Engineer: The target is a putative CheA signal transduction histidine kinase from Ligilactobacillus equi, possibly one domain of it: MLVNEFLQASQGLDGKRQVVWKNEKEQYQALTRLQSQSQGYQLITSEDGGITLNDLRIKLQALSKDEHLFLPDERPLLGYQIFHPTIICLN

The starting nanobody, numbered sequentially along its chain, is: QVQLVESGGGLVQAGGSLRLSCAASGFISNAILLAWYRQAPGKEREWVAAIIRAKNIKKYADSVKGRFTISRDNAKNTVYLQMNSLKPEDTAVYYCYVLSGREYWGQGTQVTVSA

Predicted starting complex, target first:
Amino acid sequence: MLVNEFLQASQGLDGKRQVVWKNEKEQYQALTRLQSQSQGYQLITSEDGGITLNDLRIKLQALSKDEHLFLPDERPLLGYQIFHPTIICLN
Amino acid sequence: QVQLVESGGGLVQAGGSLRLSCAASGFISNAILLAWYRQAPGKEREWVAAIIRAKNIKKYADSVKGRFTISRDNAKNTVYLQMNSLKPEDTAVYYCYVLSGREYWGQGTQVTVSA
Repeated sequence: MLVNEFLQASQGLDGKRQVVWKNEKEQYQALTRLQSQSQGYQLITSEDGGITLNDLRIKLQALSKDEHLFLPDERPLLGYQIFHPTIICLN
Repeated sequence: QVQLVESGGGLVQAGGSLRLSCAASGFISNAILLAWYRQAPGKEREWVAAIIRAKNIKKYADSVKGRFTISRDNAKNTVYLQMNSLKPEDTAVYYCYVLSGREYWGQGTQVTVSA
């Protein structure tokens, strides 16, 4: 998924949602930052901290619209799921 | 693994107050989400309040804003829900919820608000 595609697909969501990812072991992890890589940006998780959807939007708006987004396991970002009003889960 | 036990439910008259506690057997200081849900008889379980780790934001359902307060005490490994100005429509089983790697649910505590 391109940066611009994600920004457009998510624009109607409450920006105060915390951004999470569910790993291959079915465990939720909070996203904390972006890391550049050869074909775009990788979403990175940590045991401490977290970013809101607004924090993510601000970071992405500083990037090229045509950059690709990758999950913490380096797979391409495909979309998101909502299972709680305060969360956005990237997948 | 985290186990959650709610307490502090009971019978109270409309306009009264209750304080719910959720004691966790596991570490919750880094939990992604701490929340309370409730389920009234014949209704679906609904979200009430949450603390999210990102910026330590507290959020409330519209039906309880200004009346309920979520908080936590990391030293006691406990989440609280202070419920003020209770109404009969607040009658429900209240559930503690923790997201920390996995989802964890408590067994629930009954709150009954009489007219």

Analyst: All structures here are modeled, so every binding effect is a prediction rather than a measurement.

Engineer: Were the binder to carry p.Ile32Leu, how would it fare against the starting baseline?

Analyst: Likely worse, so the baseline stands. Ile32 in CDR1 rests against the target's Tyr28 and Gln29, and its backbone hydrogen-bonds to target Gln18. Leucine is the same size but branches differently. The variant has no reliable modeled placement, so the contacts cannot explain the loss.

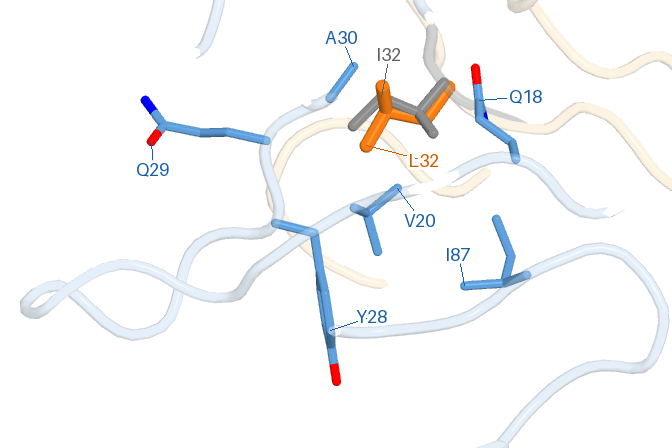
Close-up of p.Ile32Leu near target Gln18, Tyr28 and Gln29, with the old side chain gray, the new one orange and target residues blue. Only one of the repeated predictions is pictured each time, with dashes for its possible hydrogen bonds; the text goes by what most predictions agree on, which may be fewer bonds.

Engineer: Consider p.Ala54Asn. Does it raise, lower, or preserve binding?

Analyst: It lowers predicted binding sharply and is dropped. Ala54 in CDR2 nestles among the target's Gln18, Gly50 and Ile51, with a backbone hydrogen bond to Gln18. The variant finds no convincing position, and I infer that the niche is too tight for asparagine.

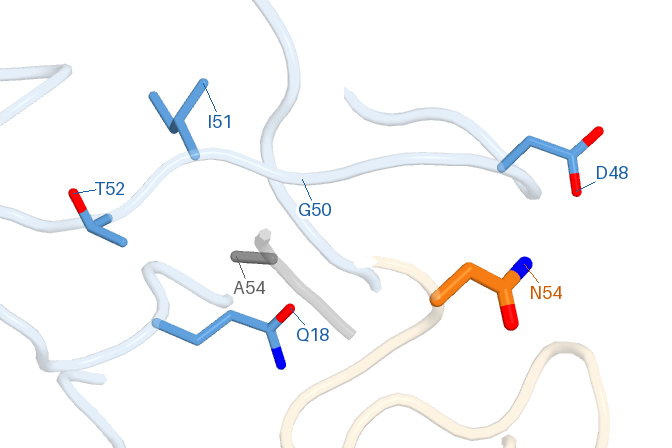
p.Ala54Asn laid onto the baseline pose, beside target Gln18, Gly50 and Ile51.

Engineer: Would p.Gly101Tyr hurt the binder's grip?

Analyst: Yes, it is predicted to weaken it greatly, so glycine stays. Gly101 in CDR3 makes a backbone-to-backbone hydrogen bond with Tyr28 on a target strand. With tyrosine, the binding mode becomes uncertain. A bulky ring may obstruct the close approach this bond requires.

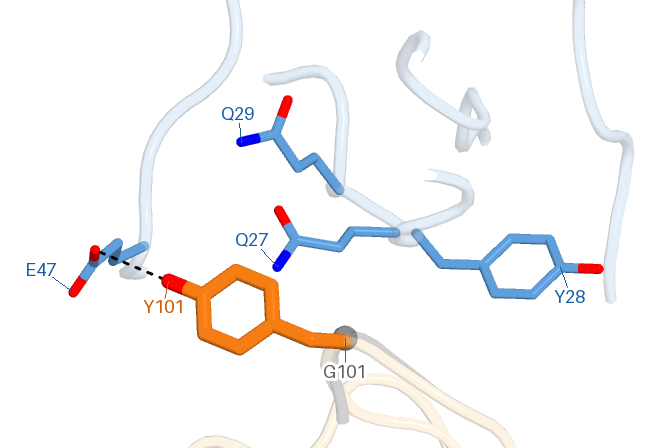
p.Gly101Tyr near target Gln27, Tyr28 and Gln29.

Engineer: Would you expect p.Arg53Gln to loosen the hold?

Analyst: Yes, the modeled hold loosens badly, and arginine remains. Arg53 in CDR2 hydrogen-bonds to the backbone of target Ser46, Glu47 and Gly49 and lies against Asp48, while its own backbone bonds to target Gln18. The variant yields no dependable complex. Shorter, uncharged glutamine probably cannot replace a guanidinium group in this acidic loop.

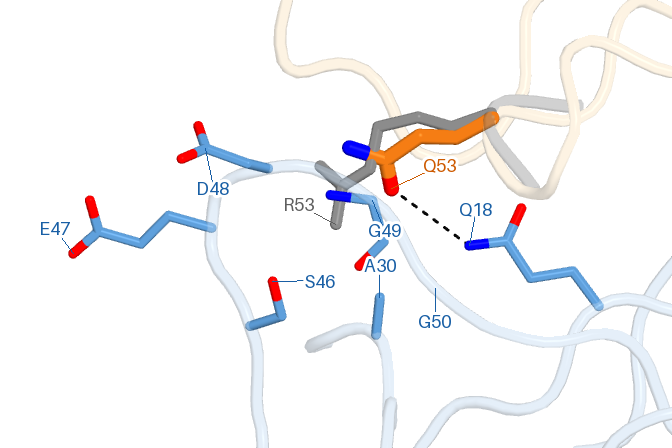
p.Arg53Gln beside target Gln18 and the loop from Ser46 to Gly50.

Engineer: Characterise the binding outcome of p.Ala54Tyr + p.Lys55Arg.

Analyst: Severely impaired binding is predicted, and neither is kept. In the baseline, Ala54 occupies its small niche and the binder's Lys55 forms a salt bridge with the target's Asp55. The variant's placement is unresolved. Arginine retains the charge, so I suspect tyrosine's bulk, though the pair cannot be separated.

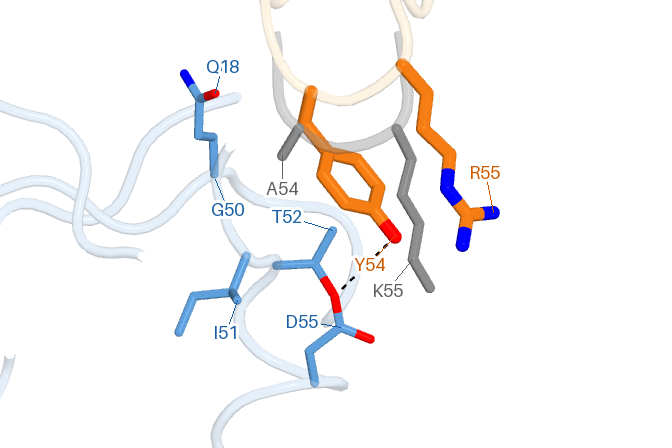
p.Ala54Tyr + p.Lys55Arg near target Gln18, Gly50, Ile51 and Asp55.

Engineer: Give me a call on p.Gly101Ser: keep, cut, or indifferent?

Analyst: Indifferent; predicted binding is about flat, so the baseline keeps glycine. Serine preserves the backbone bond to target Tyr28 and adds contact with Gln27, while binder Leu99 picks up target Ile87. The position apparently has room for a small side chain, without clear benefit.

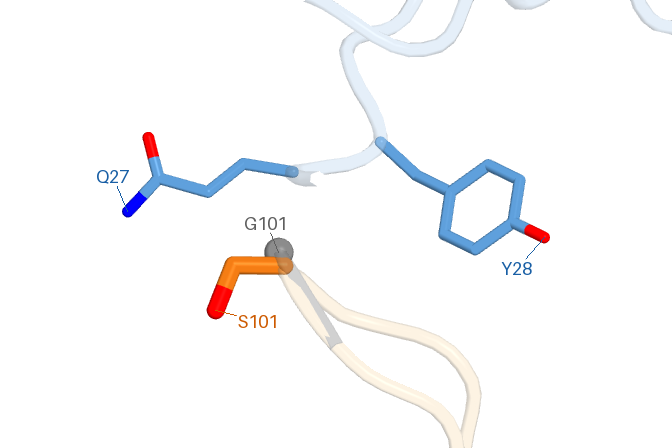
p.Gly101Ser beside target Gln27 and Tyr28.

Engineer: How would a binder carrying p.Lys55Tyr + p.Arg102Tyr fare against the baseline?

Analyst: Likely better, and it becomes the baseline. In CDR2, Tyr55 trades the salt bridge for a hydrogen bond to target Asp55 and lies against that residue and Thr52. In CDR3, Arg102 only grazes the target's Lys25 and Glu26, whereas Tyr102 bonds to the Lys25 backbone and covers Glu26 and Gln27. Each tyrosine offers a broad ring and a polar tip, and either or both may account for the gain.

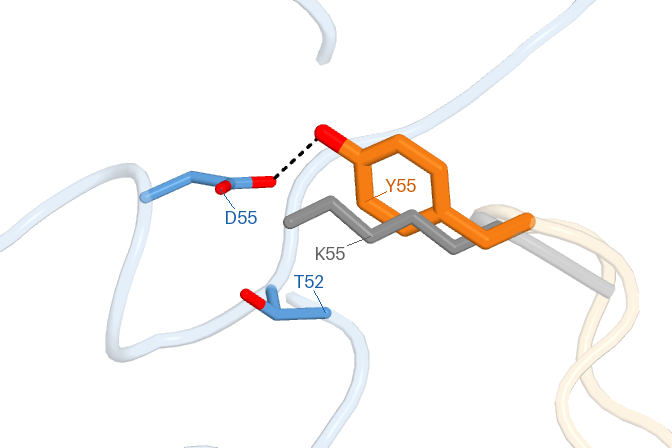
p.Lys55Tyr beside target Thr52 and Asp55.

Engineer: Does p.Arg53Lys raise, lower, or preserve binding?

Analyst: It lowers it in the prediction, so arginine stays. Lysine keeps the bonds to target Gln18 and the Glu47 backbone, but loses those to Ser46 and Gly49. Binder Ile32 also gives up its bond to Gln18, instead leaning on that residue and target Val20. Charge alone seems insufficient: arginine's forked tip can bridge backbone groups that lysine's amine cannot span.

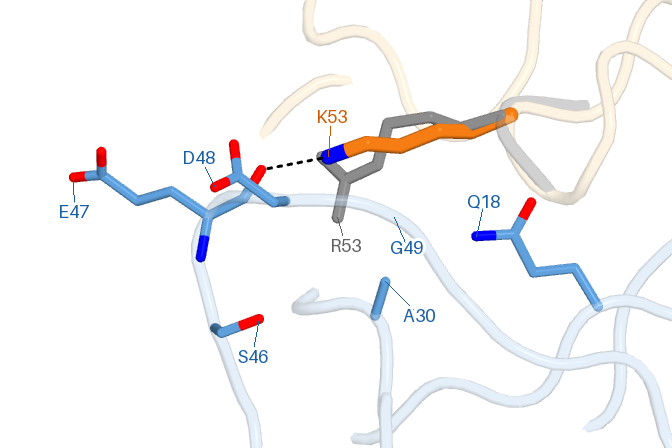
p.Arg53Lys near target Gln18, Ser46, Glu47 and Gly49.

Engineer: Would p.Leu33Glu hurt the grip?

Analyst: No, it is expected to improve it, and it joins the baseline. Leu33 in CDR1 simply rests against target His84, while glutamate hydrogen-bonds to His84 and Thr86. Binder Ile32 and Glu103 gain contact with target Ala30 and Tyr28, respectively, though binder Trp47, Ile52 and Leu99 lose some packing. This target patch seems to reward a polar partner.

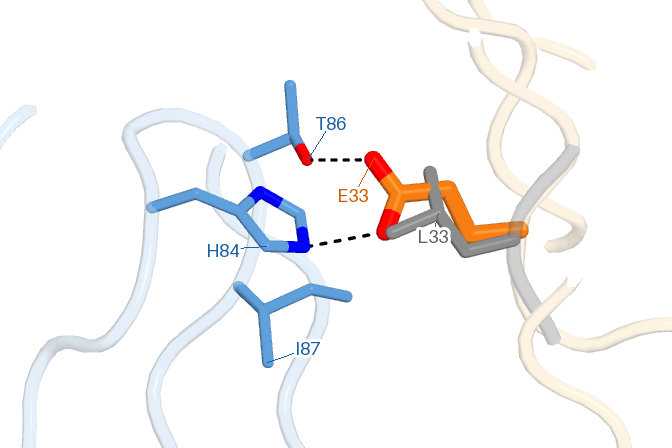
p.Leu33Glu beside target His84, Thr86 and Ile87.

Engineer: Would you expect p.Tyr97Gly + p.Gly101Ser to loosen the hold?

Analyst: Yes, the predicted hold loosens drastically, and both are discarded. Binder Tyr97 only brushes target Phe83 and His84, and Gly101 supplies the bond to target Tyr28. No trustworthy arrangement emerges for the variant. Serine alone is tolerated on the earlier baseline, so suspicion falls on Gly97, which may leave CDR3 poorly supported at its base.

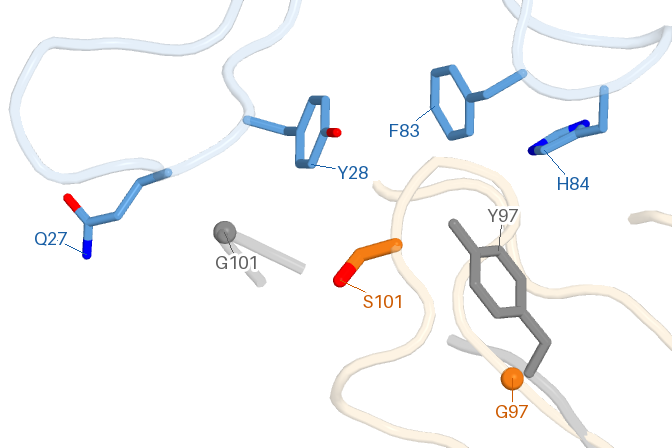
p.Tyr97Gly + p.Gly101Ser laid onto the baseline pose, near target Gln27, Tyr28, Phe83 and His84.

Engineer: Characterise the outcome of p.Tyr97Asp + p.Leu99Glu.

Analyst: Heavily impaired binding is predicted, so the baseline holds. The pair puts negative charges into CDR3 where Tyr97 skims target Phe83 and His84 and Leu99 meets target Tyr28. The variant cannot be placed with confidence. Burying carboxylates beside aromatic rings is plausibly costly, but either substitution could be responsible.

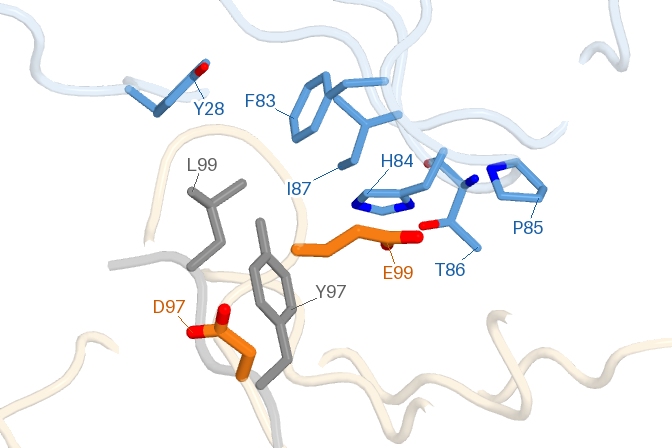
p.Tyr97Asp + p.Leu99Glu laid onto the baseline pose, near target Tyr28, Phe83 and His84.

Engineer: Your call on p.Lys59Ser: keep, cut, or indifferent?

Analyst: Keep; computed binding improves, giving a new baseline. Lys59 in CDR2 has a salt bridge to target Asp14, a hydrogen bond to the Pro85 backbone and contact with Thr86. Serine retains only a faint touch on Thr86, while binder Glu33 gains target Ile87. The contacts do not readily explain the improvement, but that salt bridge appears dispensable.

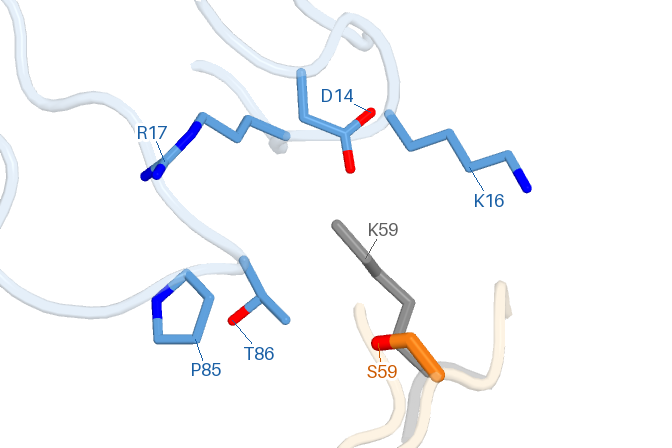
p.Lys59Ser near target Asp14, Pro85 and Thr86.

Engineer: Were the binder to carry p.Ile32Pro + p.Tyr97Phe, how would it fare?

Analyst: Likely far worse than the baseline, so neither is adopted. Ile32 spans the target's Tyr28, Gln29 and Ala30, but proline reaches only Ala30. Phe97 sits more firmly against target His84 than tyrosine does, and binder Leu99 gains target Ile87. Proline's lost strand contact and constrained backbone are the likelier cause, though this step does not isolate it.

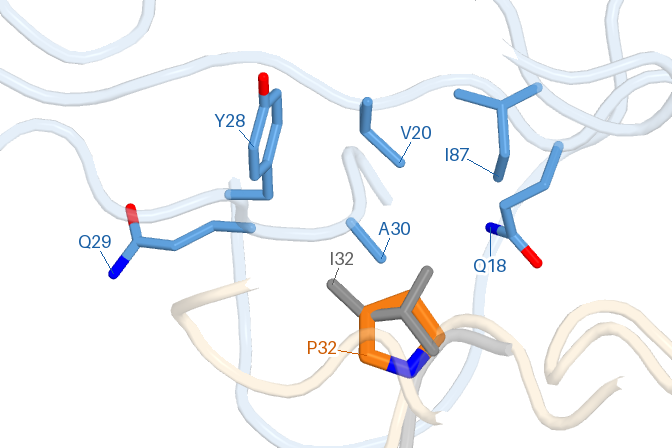
p.Ile32Pro near target Tyr28, Gln29 and Ala30.

Engineer: Consider p.Arg53Leu + p.Ile57Ala. Does the pair raise, lower, or preserve binding?

Analyst: It lowers modeled binding and is set aside. Leu53 keeps the backbone bond to target Gln18 and touches Gly49, but cannot make arginine's bonds to the loop. Binder Ala54 also loses packing against target Gln18 and Gly50. In CDR2, Ile57 only grazes target Lys16 and Thr52, and alanine makes no lasting contact. The other results at position 53 point to the missing arginine, although Ala57 may contribute.

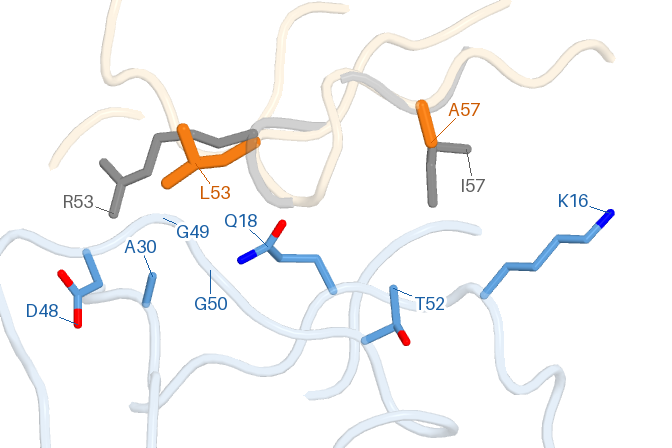
p.Arg53Leu + p.Ile57Ala near target Lys16, Gln18, Asp48, Gly49 and Thr52.

Engineer: Would p.Ile52Met + p.Tyr102Ile hurt the grip?

Analyst: Yes, it is predicted to weaken it, so both are rejected. In CDR2, Met52 keeps isoleucine's contact with target Gln18 and adds Thr86. Ile102, however, loses tyrosine's bond to the target's Lys25 backbone and hardly reaches Glu26 and Gln27. That loss seems the more probable cause, but methionine is not tested separately.

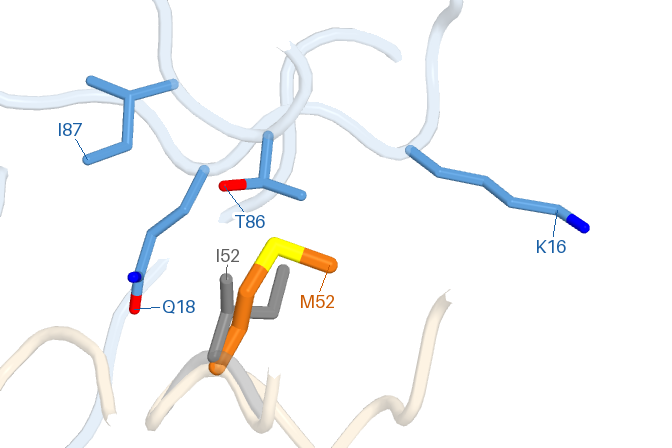
p.Ile52Met near target Gln18 and Thr86.

Engineer: Would you expect p.Ile32Leu + p.Tyr97Leu to loosen the hold?

Analyst: No, the predicted hold tightens, and both enter the baseline. Leu32 keeps contact with target Tyr28, Gln29 and Ala30 and restores the backbone bond to Gln18. Leu97, like tyrosine, only brushes target His84. Binder Ile52 regains target Thr86, while binder Glu33 loses Ile87. Since p.Ile32Leu alone scores worse in the starting design, its effect seems to depend on Leu97 or the intervening substitutions. Neither leucine earns the credit alone.

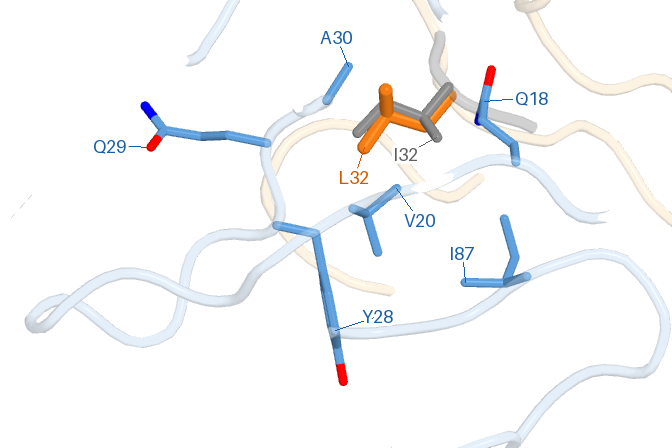
p.Ile32Leu near target Gln18, Tyr28, Gln29 and Ala30.

Engineer: Which design is best overall?

Analyst: The one carrying p.Ile32Leu + p.Leu33Glu + p.Lys55Tyr + p.Lys59Ser + p.Tyr97Leu + p.Arg102Tyr. It is predicted to bind far better than the start, with a confidently modeled interface. Its sequence is: QVQLVESGGGLVQAGGSLRLSCAASGFISNALELAWYRQAPGKEREWVAAIIRAYNIKSYADSVKGRFTISRDNAKNTVYLQMNSLKPEDTAVYYCLVLSGYEYWGQGTQVTVSA

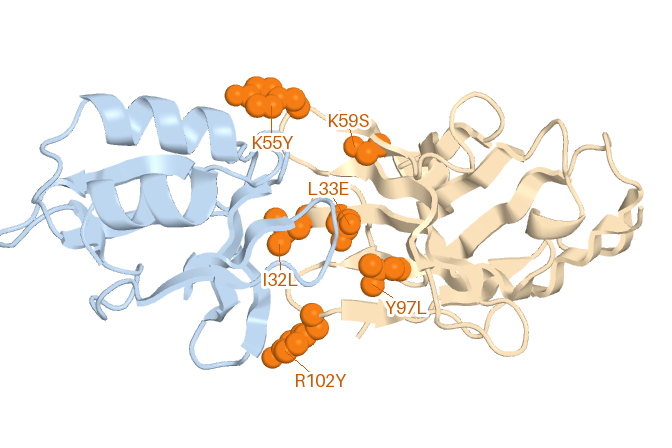
The whole final complex, with the target pale blue, the binder pale orange and side chains that differ from the start as orange spheres.

Engineer: What does this target want from a binder?

Analyst: The predictions favor a CDR2 with Arg53 bonding to the backbone of the target's Ser46 to Gly49 loop, and a small Ala54 beside target Gln18. Along the target strand around Tyr28, they favor an aliphatic side chain at binder position 32, hydrophobic Leu99, and glycine or serine at 101 to preserve the backbone bond.

Around the target's His84 and Thr86, they favor the hydrogen-bonding Glu33, with binder Trp47 and Ile52 supplying packing. Tyrosines at binder positions 55 and 102, introduced together, add ring contact and hydrogen bonds, and serine does better than lysine at 59.

They disfavor replacing Arg53, enlarging Ala54 or placing a bulky ring at 101. With less certainty, because these come from paired substitutions, they also argue against proline at 32, isoleucine at 102, glycine at 97, and acidic residues at 97 and 99.